Fitting a nanobody to a helical face of a RelE/ParE family toxin

This site poses a problem of mixed chemistry. Leucines, an isoleucine and tyrosines lie among aspartates and arginines on a mostly helical surface, so a binder must cover greasy patches while accommodating the charges beside them. The target is a type II toxin-antitoxin system RelE/ParE family toxin from Inhella sp., or possibly one domain of it. All structures and outcomes here come from computation, and no affinity is measured.

Target sequence: MSSAQGGFQVSYTRQAQDDLLRLYDFLLARARHSEDLARAQEVIDQLREHVERRLSQTPHLYRHPLGNPHLRELVVAAPGAGYVALYDITDSRKVTVIAVRHQLEDDYL

Starting nanobody: QVQLQESGGGLVQAGGSLRLSCAASGNTFRIYLMGWYRQAPGKEREFVASIFIFGFTDYADSVKGRFTISRDNAKNTVYLQMNSLKPEDTAVYYCAVGLGRRSRDLDDADYWGQGTQVTVSS

Computed backbone of the complex, before any changes:
């Protein structure tokens, strides 16, 4: 599937991929019913879809106030949860997601 | 408690295509990594391709650009689309899955299929 519209190719570092697995494991550990298991996968899929859609189109829109010109954050509001993706615009056609965390986590792991 | 069933192997002429499938059943929610290895007679088993639960892929250099791995999580099935096949692709292809949070390398796969033969004639 091509994702080349108007935009940037979005990739994830190994750390960011591991972060997604950690967030998924957190949701699985809290599951109470069989529907919660399927919902956990949907939450992570929706998070990825949102991040990739926004960053492929408008990655310059978001900046982190820490003054680091290479790092930016995208906040993703999801039903029942909020997430933050740390990313860098690596060249004119590429964005790299470096880390992902739950909004309530103190820092990136 | 995961069972794997491969299908799609066969005989094909060089330049041709095949699509392998591997369906997983059982406790599939923690199948974080699915993929394929292959083994030709007299050779060591080698990595072909893998796909992570969230769609990230990895390929052996020898198959990049010719093979595409994909995954249907609703069906718990991984596919390997093999195009531009060469005689050196002839091997038994094994489906493999990794469970748990450290399953980033299929060398440590938790379950293996029984294999499906792919034969590419010149």
């Amino acid at each position: 599937m091509s994702s080349a519209q108007g935009g940037f190719q979005v990739s994830y570092t190994r750390q960011a991929q591991d972060d997604l697995l950690r967030l998924y494991d957190f949701l699985l550990a809290r599951a109470r019913h069989s529907e919660d298991l399927a919902r956990a996968q949907e939450v992570i899929d929706q998070l990825r879809e949102h991040v990739e859609r926004r960053l492929s189109q408008t990655p310059h829109l978001y900046r982190h106030p820490l003054g680091n010109p290479h790092l930016r954050e995208l906040v993703v509001a999801a039903p029942g949860a909020g997430y933050v993706a740390l990313y860098d615009i690596t060249d004119s056609r590429k964005v790299t997601v470096i880390a992902v965390r739950h909004q309530l986590e103190d820092d990136y792991l | 408690q995961v069972q794997l069933q491969e299908s799609g192997g066969g005989l094909v002429q060089a330049g041709g295509s095949l699509r392998l499938s591997c369906a997983a059943s059982g406790n599939t929610f923690r199948i974080y990594l699915m993929g394929w290895y292959r083994q030709a007679p007299g050779k060591e088993r080698e990595f072909v391709a893998s796909i992570f639960i969230f769609g990230f892929t990895d390929y052996a250099d020898s198959v990049k650009g010719r093979f595409t791995i994909s995954r249907d999580n609703a069906k718990n099935t991984v596919y390997l689309q093999m195009n531009s096949l060469k005689p050196e692709d002839t091997a038994v292809y094994y489906c493999a899955v990794g469970l748990g949070r450290r399953s980033r390398d299929l060398d440590d796969a938790d379950y293996w299929g029984q294999g499906t033969q792919v034969t590419v004639s010149s």

Residues are numbered sequentially along each chain, without an antibody numbering scheme. Every mutation is in the binder, and each trial is made from and compared with the best design so far, initially the starting nanobody.

Problem 1. Ile53 touches target Tyr24, Phe56 touches target Tyr12, Gln17, Leu20 and Arg48, and Arg101 touches target Leu21. What does Ile53→Tyr/Phe56→Leu/Arg101→Trp do?

Solution. Computed binding goes down sharply. The variant cannot be placed reliably on the target, and the three mutations cannot be judged separately.

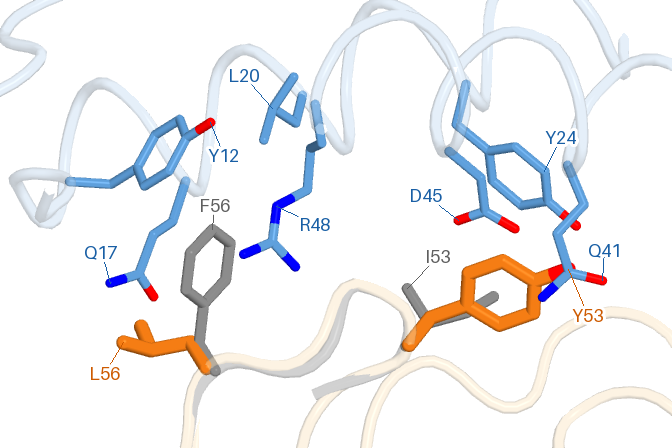
Phe56→Leu and Ile53→Tyr overlaid on the earlier pose near target Tyr12, Leu20 and Tyr24, with old side chains gray, new ones orange and target residues blue. Only one of the repeated predictions is pictured each time, with dashes for its possible hydrogen bonds; the text counts only contacts that most of the models share.

Problem 2. In CDR1, Arg30 forms a salt bridge with target Asp25 and lies against target Leu28. How does Arg30→Tyr fare?

Solution. Computed binding goes down, and the pose becomes uncertain. Tyrosine cannot supply a positive charge for the aspartate, which may explain the loss.

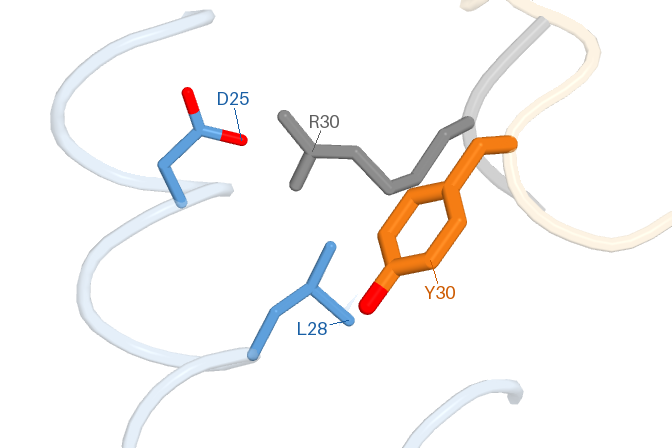
Arg30→Tyr beside target Asp25 and Leu28.

Problem 3. In CDR2, Phe52 touches target Leu21, while Phe54 covers target Leu20, Leu21, Tyr24 and Ile44 and hydrogen-bonds through its backbone to target Arg48. Phe56 lies by target Tyr12, Gln17, Leu20 and Arg48. What follows from Phe52→Leu/Phe54→Leu/Phe56→His?

Solution. Computed binding goes far down, with no dependable pose. Replacing three phenyl rings together may remove too much hydrophobic surface.

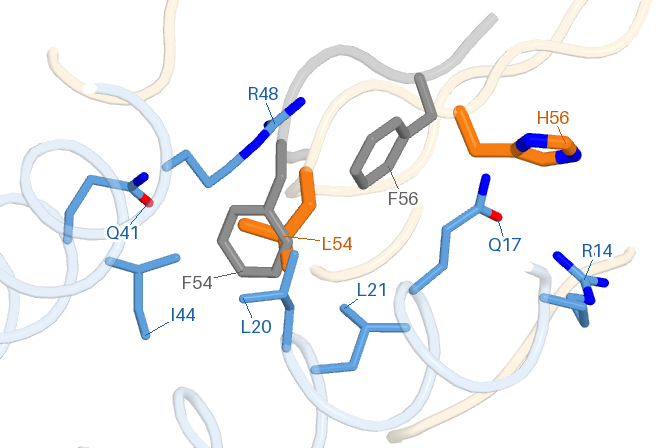
Phe54→Leu and Phe56→His near target Gln17, Leu20, Leu21 and Ile44.

Problem 4. Tyr32 touches target Leu21 and Tyr24 and hydrogen-bonds to target Asp25. Phe56 still lies by target Tyr12, Gln17, Leu20 and Arg48, and Arg101 by target Leu21. What does Tyr32→Leu/Phe56→Trp/Arg101→Phe do?

Solution. Computed binding goes up greatly, and all three mutations are carried forward. Leu32 meets target Tyr24 and Asp25, and Trp56 covers target Tyr12, Gln17, Leu20 and Leu21. Phe101 rests on target Asp18, Leu21 and Arg22, with a backbone hydrogen bond to Asp25. Binder Asp58 gains a salt bridge to target Arg14, while binder Phe29 and Phe54 lose backbone hydrogen bonds. Better burial around target Leu21 may help, but no single mutation can take the credit.

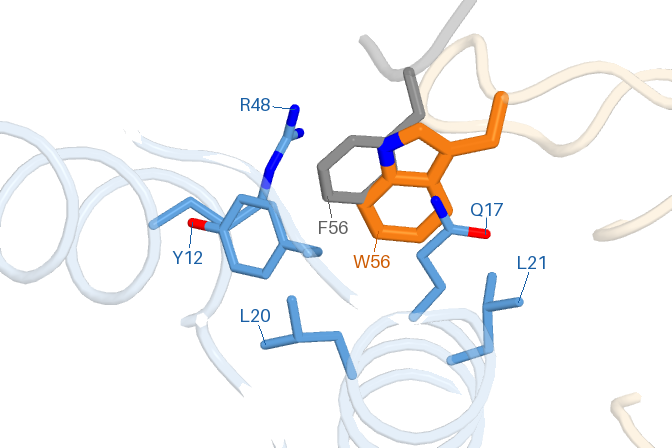
Phe56→Trp among target Tyr12, Gln17, Leu20, Leu21 and Arg48.

Problem 5. Leu32 now sits against target Tyr24 and Asp25. What happens with Leu32→Met?

Solution. Computed binding goes down steeply. Methionine touches the same residues, but binder Phe54 leaves target Leu20 and the salt bridge from binder Asp58 to target Arg14 disappears. The longer, more flexible chain may shift the whole fit.

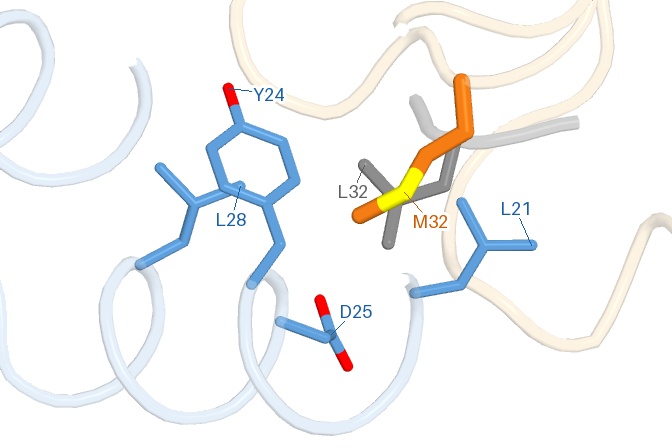
Leu32→Met near target Tyr24 and Asp25.

Problem 6. Phe29 touches target Leu37, Arg30 pairs with target Asp25, and Phe54 covers target Leu20, Leu21, Tyr24, Ile44 and Arg48. How does Phe29→Ile/Arg30→Asn/Phe54→Leu compare?

Solution. Computed binding goes down a long way, leaving no trustworthy pose. Two rings and a charge vanish together, so the cause is unresolved.

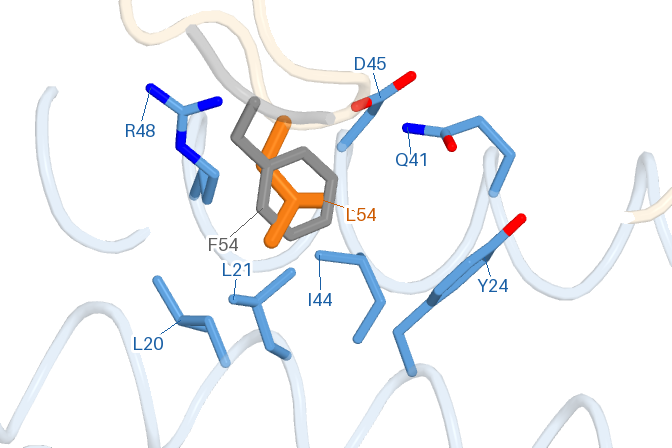
Phe54→Leu near target Leu20, Leu21, Tyr24 and Ile44.

Problem 7. Arg30 holds its salt bridge to target Asp25. What is the effect of Arg30→His?

Solution. Computed binding goes down sharply. Histidine touches target Leu28 but makes no salt bridge, and binder Leu32 and Phe54 lose target Asp25 and Leu20, respectively. Together with the tyrosine result, this suggests that the position needs arginine's reach and charge.

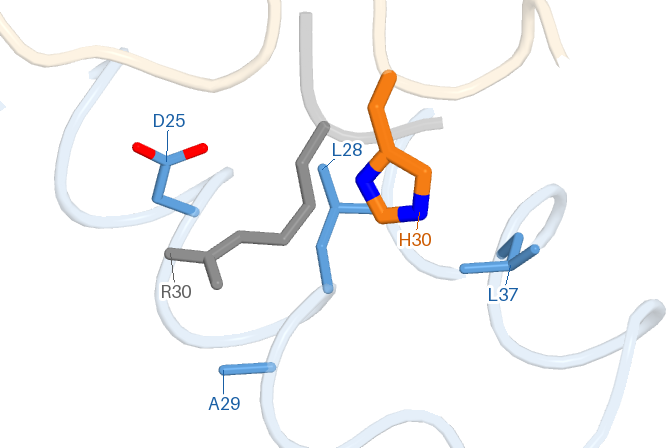
Arg30→His near target Asp25 and Leu28.

Problem 8. In CDR3, Phe101 rests on target Asp18, Leu21 and Arg22, and its backbone bonds to target Asp25. What does Phe101→Lys do?

Solution. Computed binding goes far down, and no clear pose emerges. Despite the nearby aspartates, a thin, charged chain probably covers this patch less well than a phenyl ring.

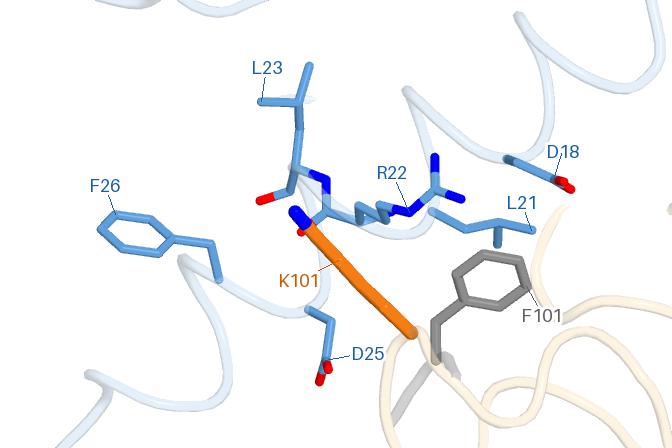
Phe101→Lys overlaid on the earlier pose near target Asp18, Leu21, Arg22 and Asp25.

Problem 9. Gly100 only grazes target Asp25. What comes of Gly100→Tyr?

Solution. Computed binding goes down heavily, and the placement is unreliable. The contacts say little about why, though the loop may need glycine's small size or backbone freedom.

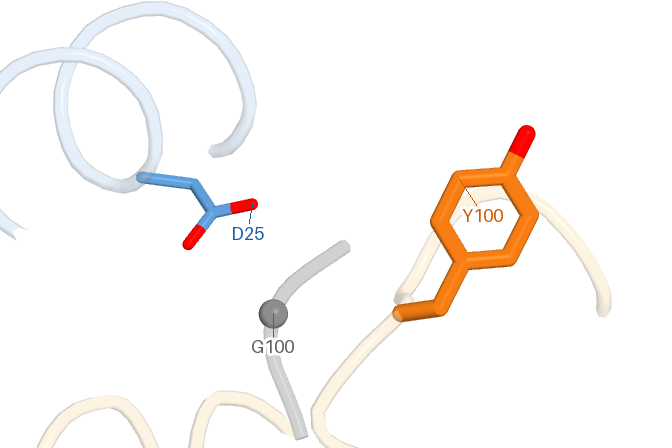
Gly100→Tyr overlaid on the earlier pose beside target Asp25.

Problem 10. Arg30, Gly100 and Phe101 all meet target Asp25, and Phe101 also covers target Asp18, Leu21 and Arg22. How does Arg30→Asn/Gly100→Tyr/Phe101→Gln fare?

Solution. Computed binding again goes far down, without a settled pose. Gly100→Tyr is harmful by itself, so this trial says little about the other two mutations.

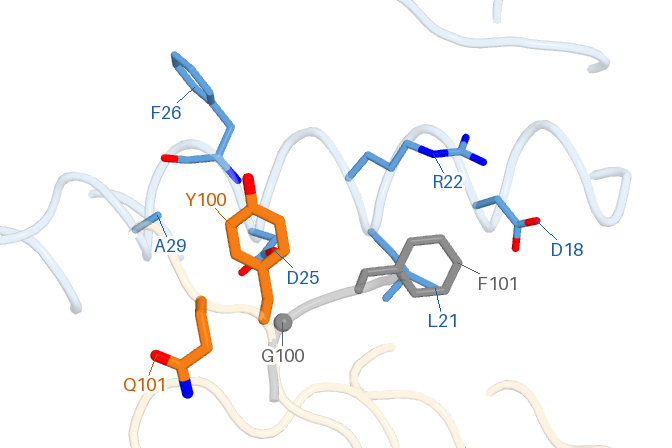
Gly100→Tyr and Phe101→Gln overlaid on the earlier pose near target Asp18, Leu21 and Asp25.

Problem 11. Asp105, in CDR3, has no steady contact with the target. What does Asp105→Ser do?

Solution. Computed binding goes up, and Ser105 is kept. Serine makes no steady contact either, and binder Arg104 loses some packing against target Asp18, so the contacts do not explain the gain. Removing a negative charge might ease the approach to the target's aspartates.

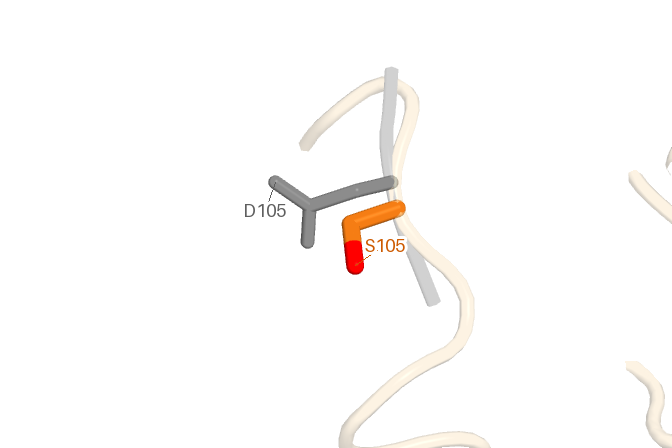
Asp105→Ser, with no target residue close enough to draw.

Problem 12. Leu32 touches target Tyr24 and Asp25, Ile53 touches target Tyr24, and Phe54 covers target Leu20, Leu21, Tyr24, Ile44 and Arg48. What follows from Leu32→Tyr/Ile53→Glu/Phe54→Leu?

Solution. Computed binding goes down greatly, and the binder's position is left in doubt. All three mutations border target Tyr24, and any of them might disturb the packing there.

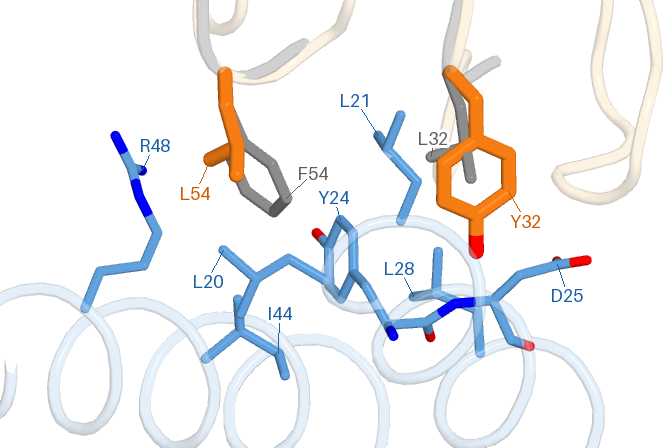
Phe54→Leu and Leu32→Tyr overlaid on the earlier pose near target Leu21, Tyr24 and Asp25.

Problem 13. Leu32 lies on target Tyr24 and Asp25, Gly100 brushes that aspartate, and Phe101 covers target Asp18, Leu21 and Arg22. What happens with Leu32→Ile/Gly100→Leu/Phe101→Thr?

Solution. Computed binding goes down steeply, with no credible pose. Altered branching, added bulk and a lost ring could each contribute.

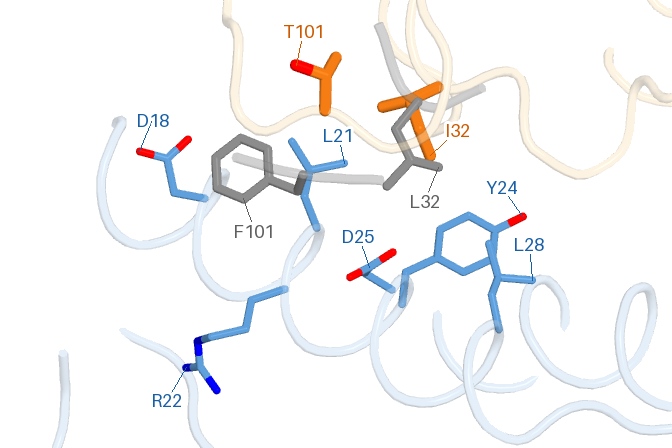
Leu32→Ile and Phe101→Thr near target Leu21, Tyr24 and Asp25.

Problem 14. Phe54 nestles among target Leu20, Leu21, Tyr24, Ile44 and Arg48. What does Phe54→Ile do alone?

Solution. Computed binding goes far down, and the pose is uncertain. Isoleucine is hydrophobic too, so the patch seems to need the size and flat shape of the ring.

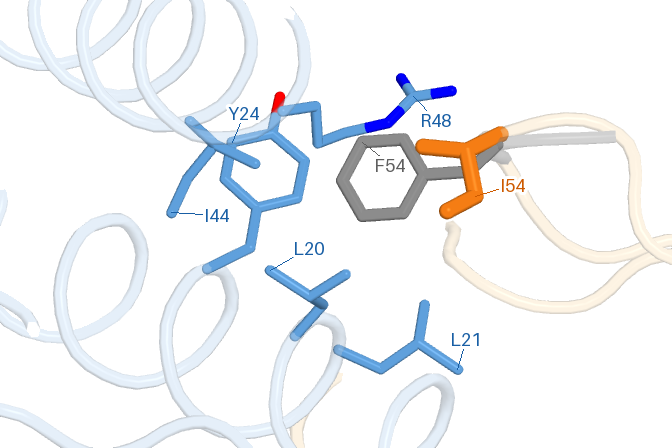
Phe54→Ile overlaid on the earlier pose among target Leu20, Leu21, Tyr24, Ile44 and Arg48.

Problem 15. Phe52 touches only target Leu21. How does Phe52→Val compare?

Solution. Computed binding goes up, and Val52 joins the best design so far. Valine still reaches target Leu21, and binder Arg30 now touches target Ala29. Meanwhile binder Trp56 loses target Leu20 and Leu21, and binder Phe101 loses target Arg22. The contacts offer no clear explanation, though a smaller side chain may relieve crowding.

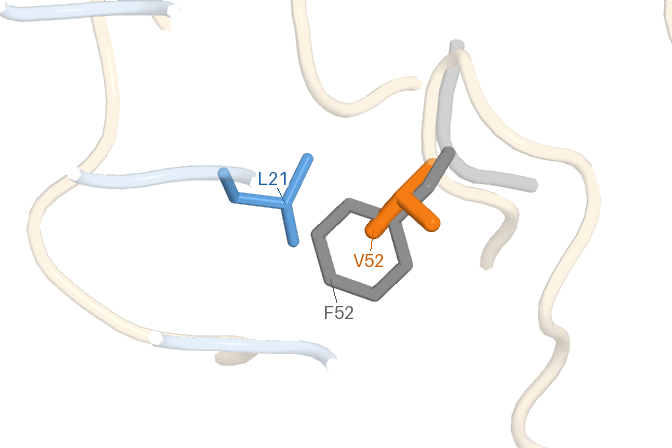
Phe52→Val beside target Leu21.

Problem 16. Phe54 still covers target Leu20, Leu21, Tyr24, Ile44 and Arg48. What is the effect of Phe54→Tyr?

Solution. Computed binding goes down sharply. Tyrosine keeps the other contacts but loses target Leu20, which binder Trp56 now touches, and binder Leu32 leaves target Asp25. The added hydroxyl probably fits poorly in this largely nonpolar patch.

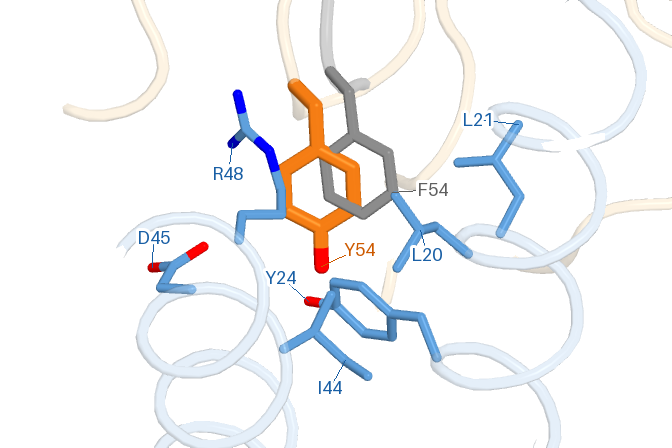
Phe54→Tyr among target Leu20, Leu21, Tyr24, Ile44 and Arg48.

Problem 17. Leu32 touches target Tyr24 and Asp25, and Phe54 occupies the patch around target Leu20 and Ile44. Phe101 rests on target Asp18 and Leu21, with its backbone bonded to Asp25. What does Leu32→Trp/Phe54→Leu/Phe101→Arg do?

Solution. Computed binding goes down by a wide margin. Trp32 adds contact with target Leu21, and Leu54 stays in the patch. Arg101 leaves target Asp18 and Leu21 to touch Leu28 and form a salt bridge with Asp25, while binder Arg30 loses its own bridge. The two arginines may compete for one carboxylate, although the mutations are not tested separately here.

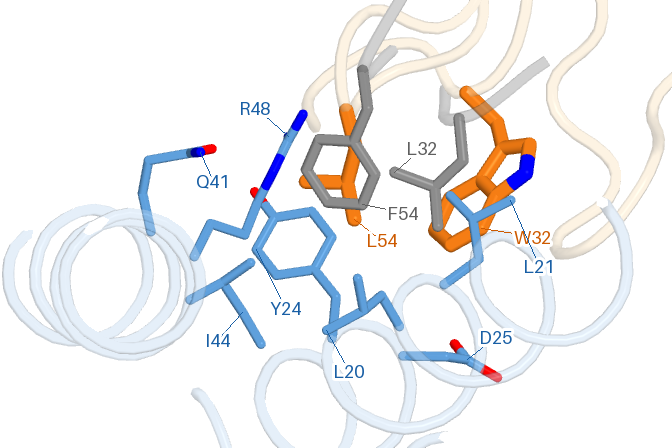
Phe54→Leu and Leu32→Trp near target Leu20, Leu21, Tyr24 and Asp25.

Problem 18. Leu32 remains against target Tyr24 and Asp25. What comes of Leu32→Asn?

Solution. Computed binding goes far down. Asparagine only skims target Leu21 and Tyr24, and binder Phe54 loses target Leu20. Asparagine is shaped much like leucine but polar, whereas methionine is nonpolar but unbranched, so both shape and hydrophobicity seem to matter.

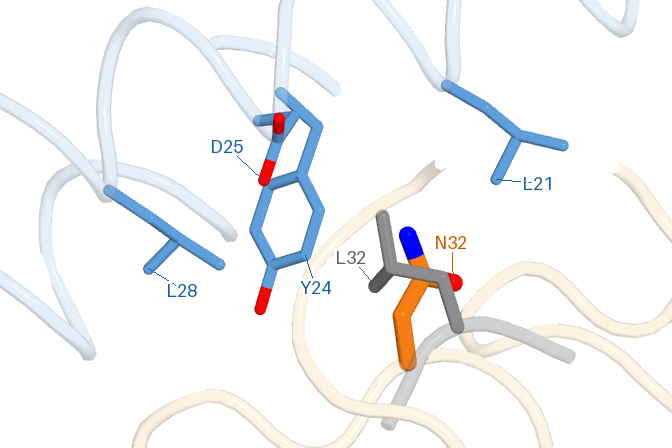
Leu32→Asn near target Leu21, Tyr24 and Asp25.

The best design overall comes from trial 15 and carries Tyr32→Leu/Phe52→Val/Phe56→Trp/Arg101→Phe/Asp105→Ser. Its computed binding is far above that of the start, and its interface is predicted with confidence.

Final nanobody: QVQLQESGGGLVQAGGSLRLSCAASGNTFRILLMGWYRQAPGKEREFVASIVIFGWTDYADSVKGRFTISRDNAKNTVYLQMNSLKPEDTAVYYCAVGLGFRSRSLDDADYWGQGTQVTVSS

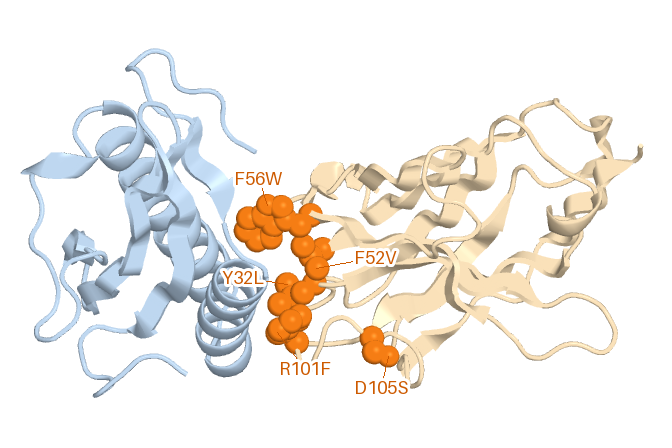
The final complex, with the target pale blue, the binder pale orange and side chains that differ from the start as orange spheres.

The predictions favor a hydrophobic center over target Leu20, Leu21, Tyr24 and Ile44. On the binder, that means a plain phenyl ring at 54, leucine at 32, a small valine at 52 and phenylalanine at 101. Binder Trp56 covers target Tyr12 and Gln17, Ile53 meets target Tyr24, and Phe29 meets target Leu37, though none of these three is tested alone.

Around that center, the modelled interface pairs charges: binder Arg30 with target Asp25, binder Arg104 with target Asp18, and binder Asp58 with target Arg14. Only the first pair is probed by mutation. The predictions also favor keeping glycine at binder position 100 and using serine in place of aspartate at 105. They disfavor tyrosine or histidine at 30, methionine or asparagine at 32, isoleucine or tyrosine at 54, tyrosine at 100 and lysine at 101.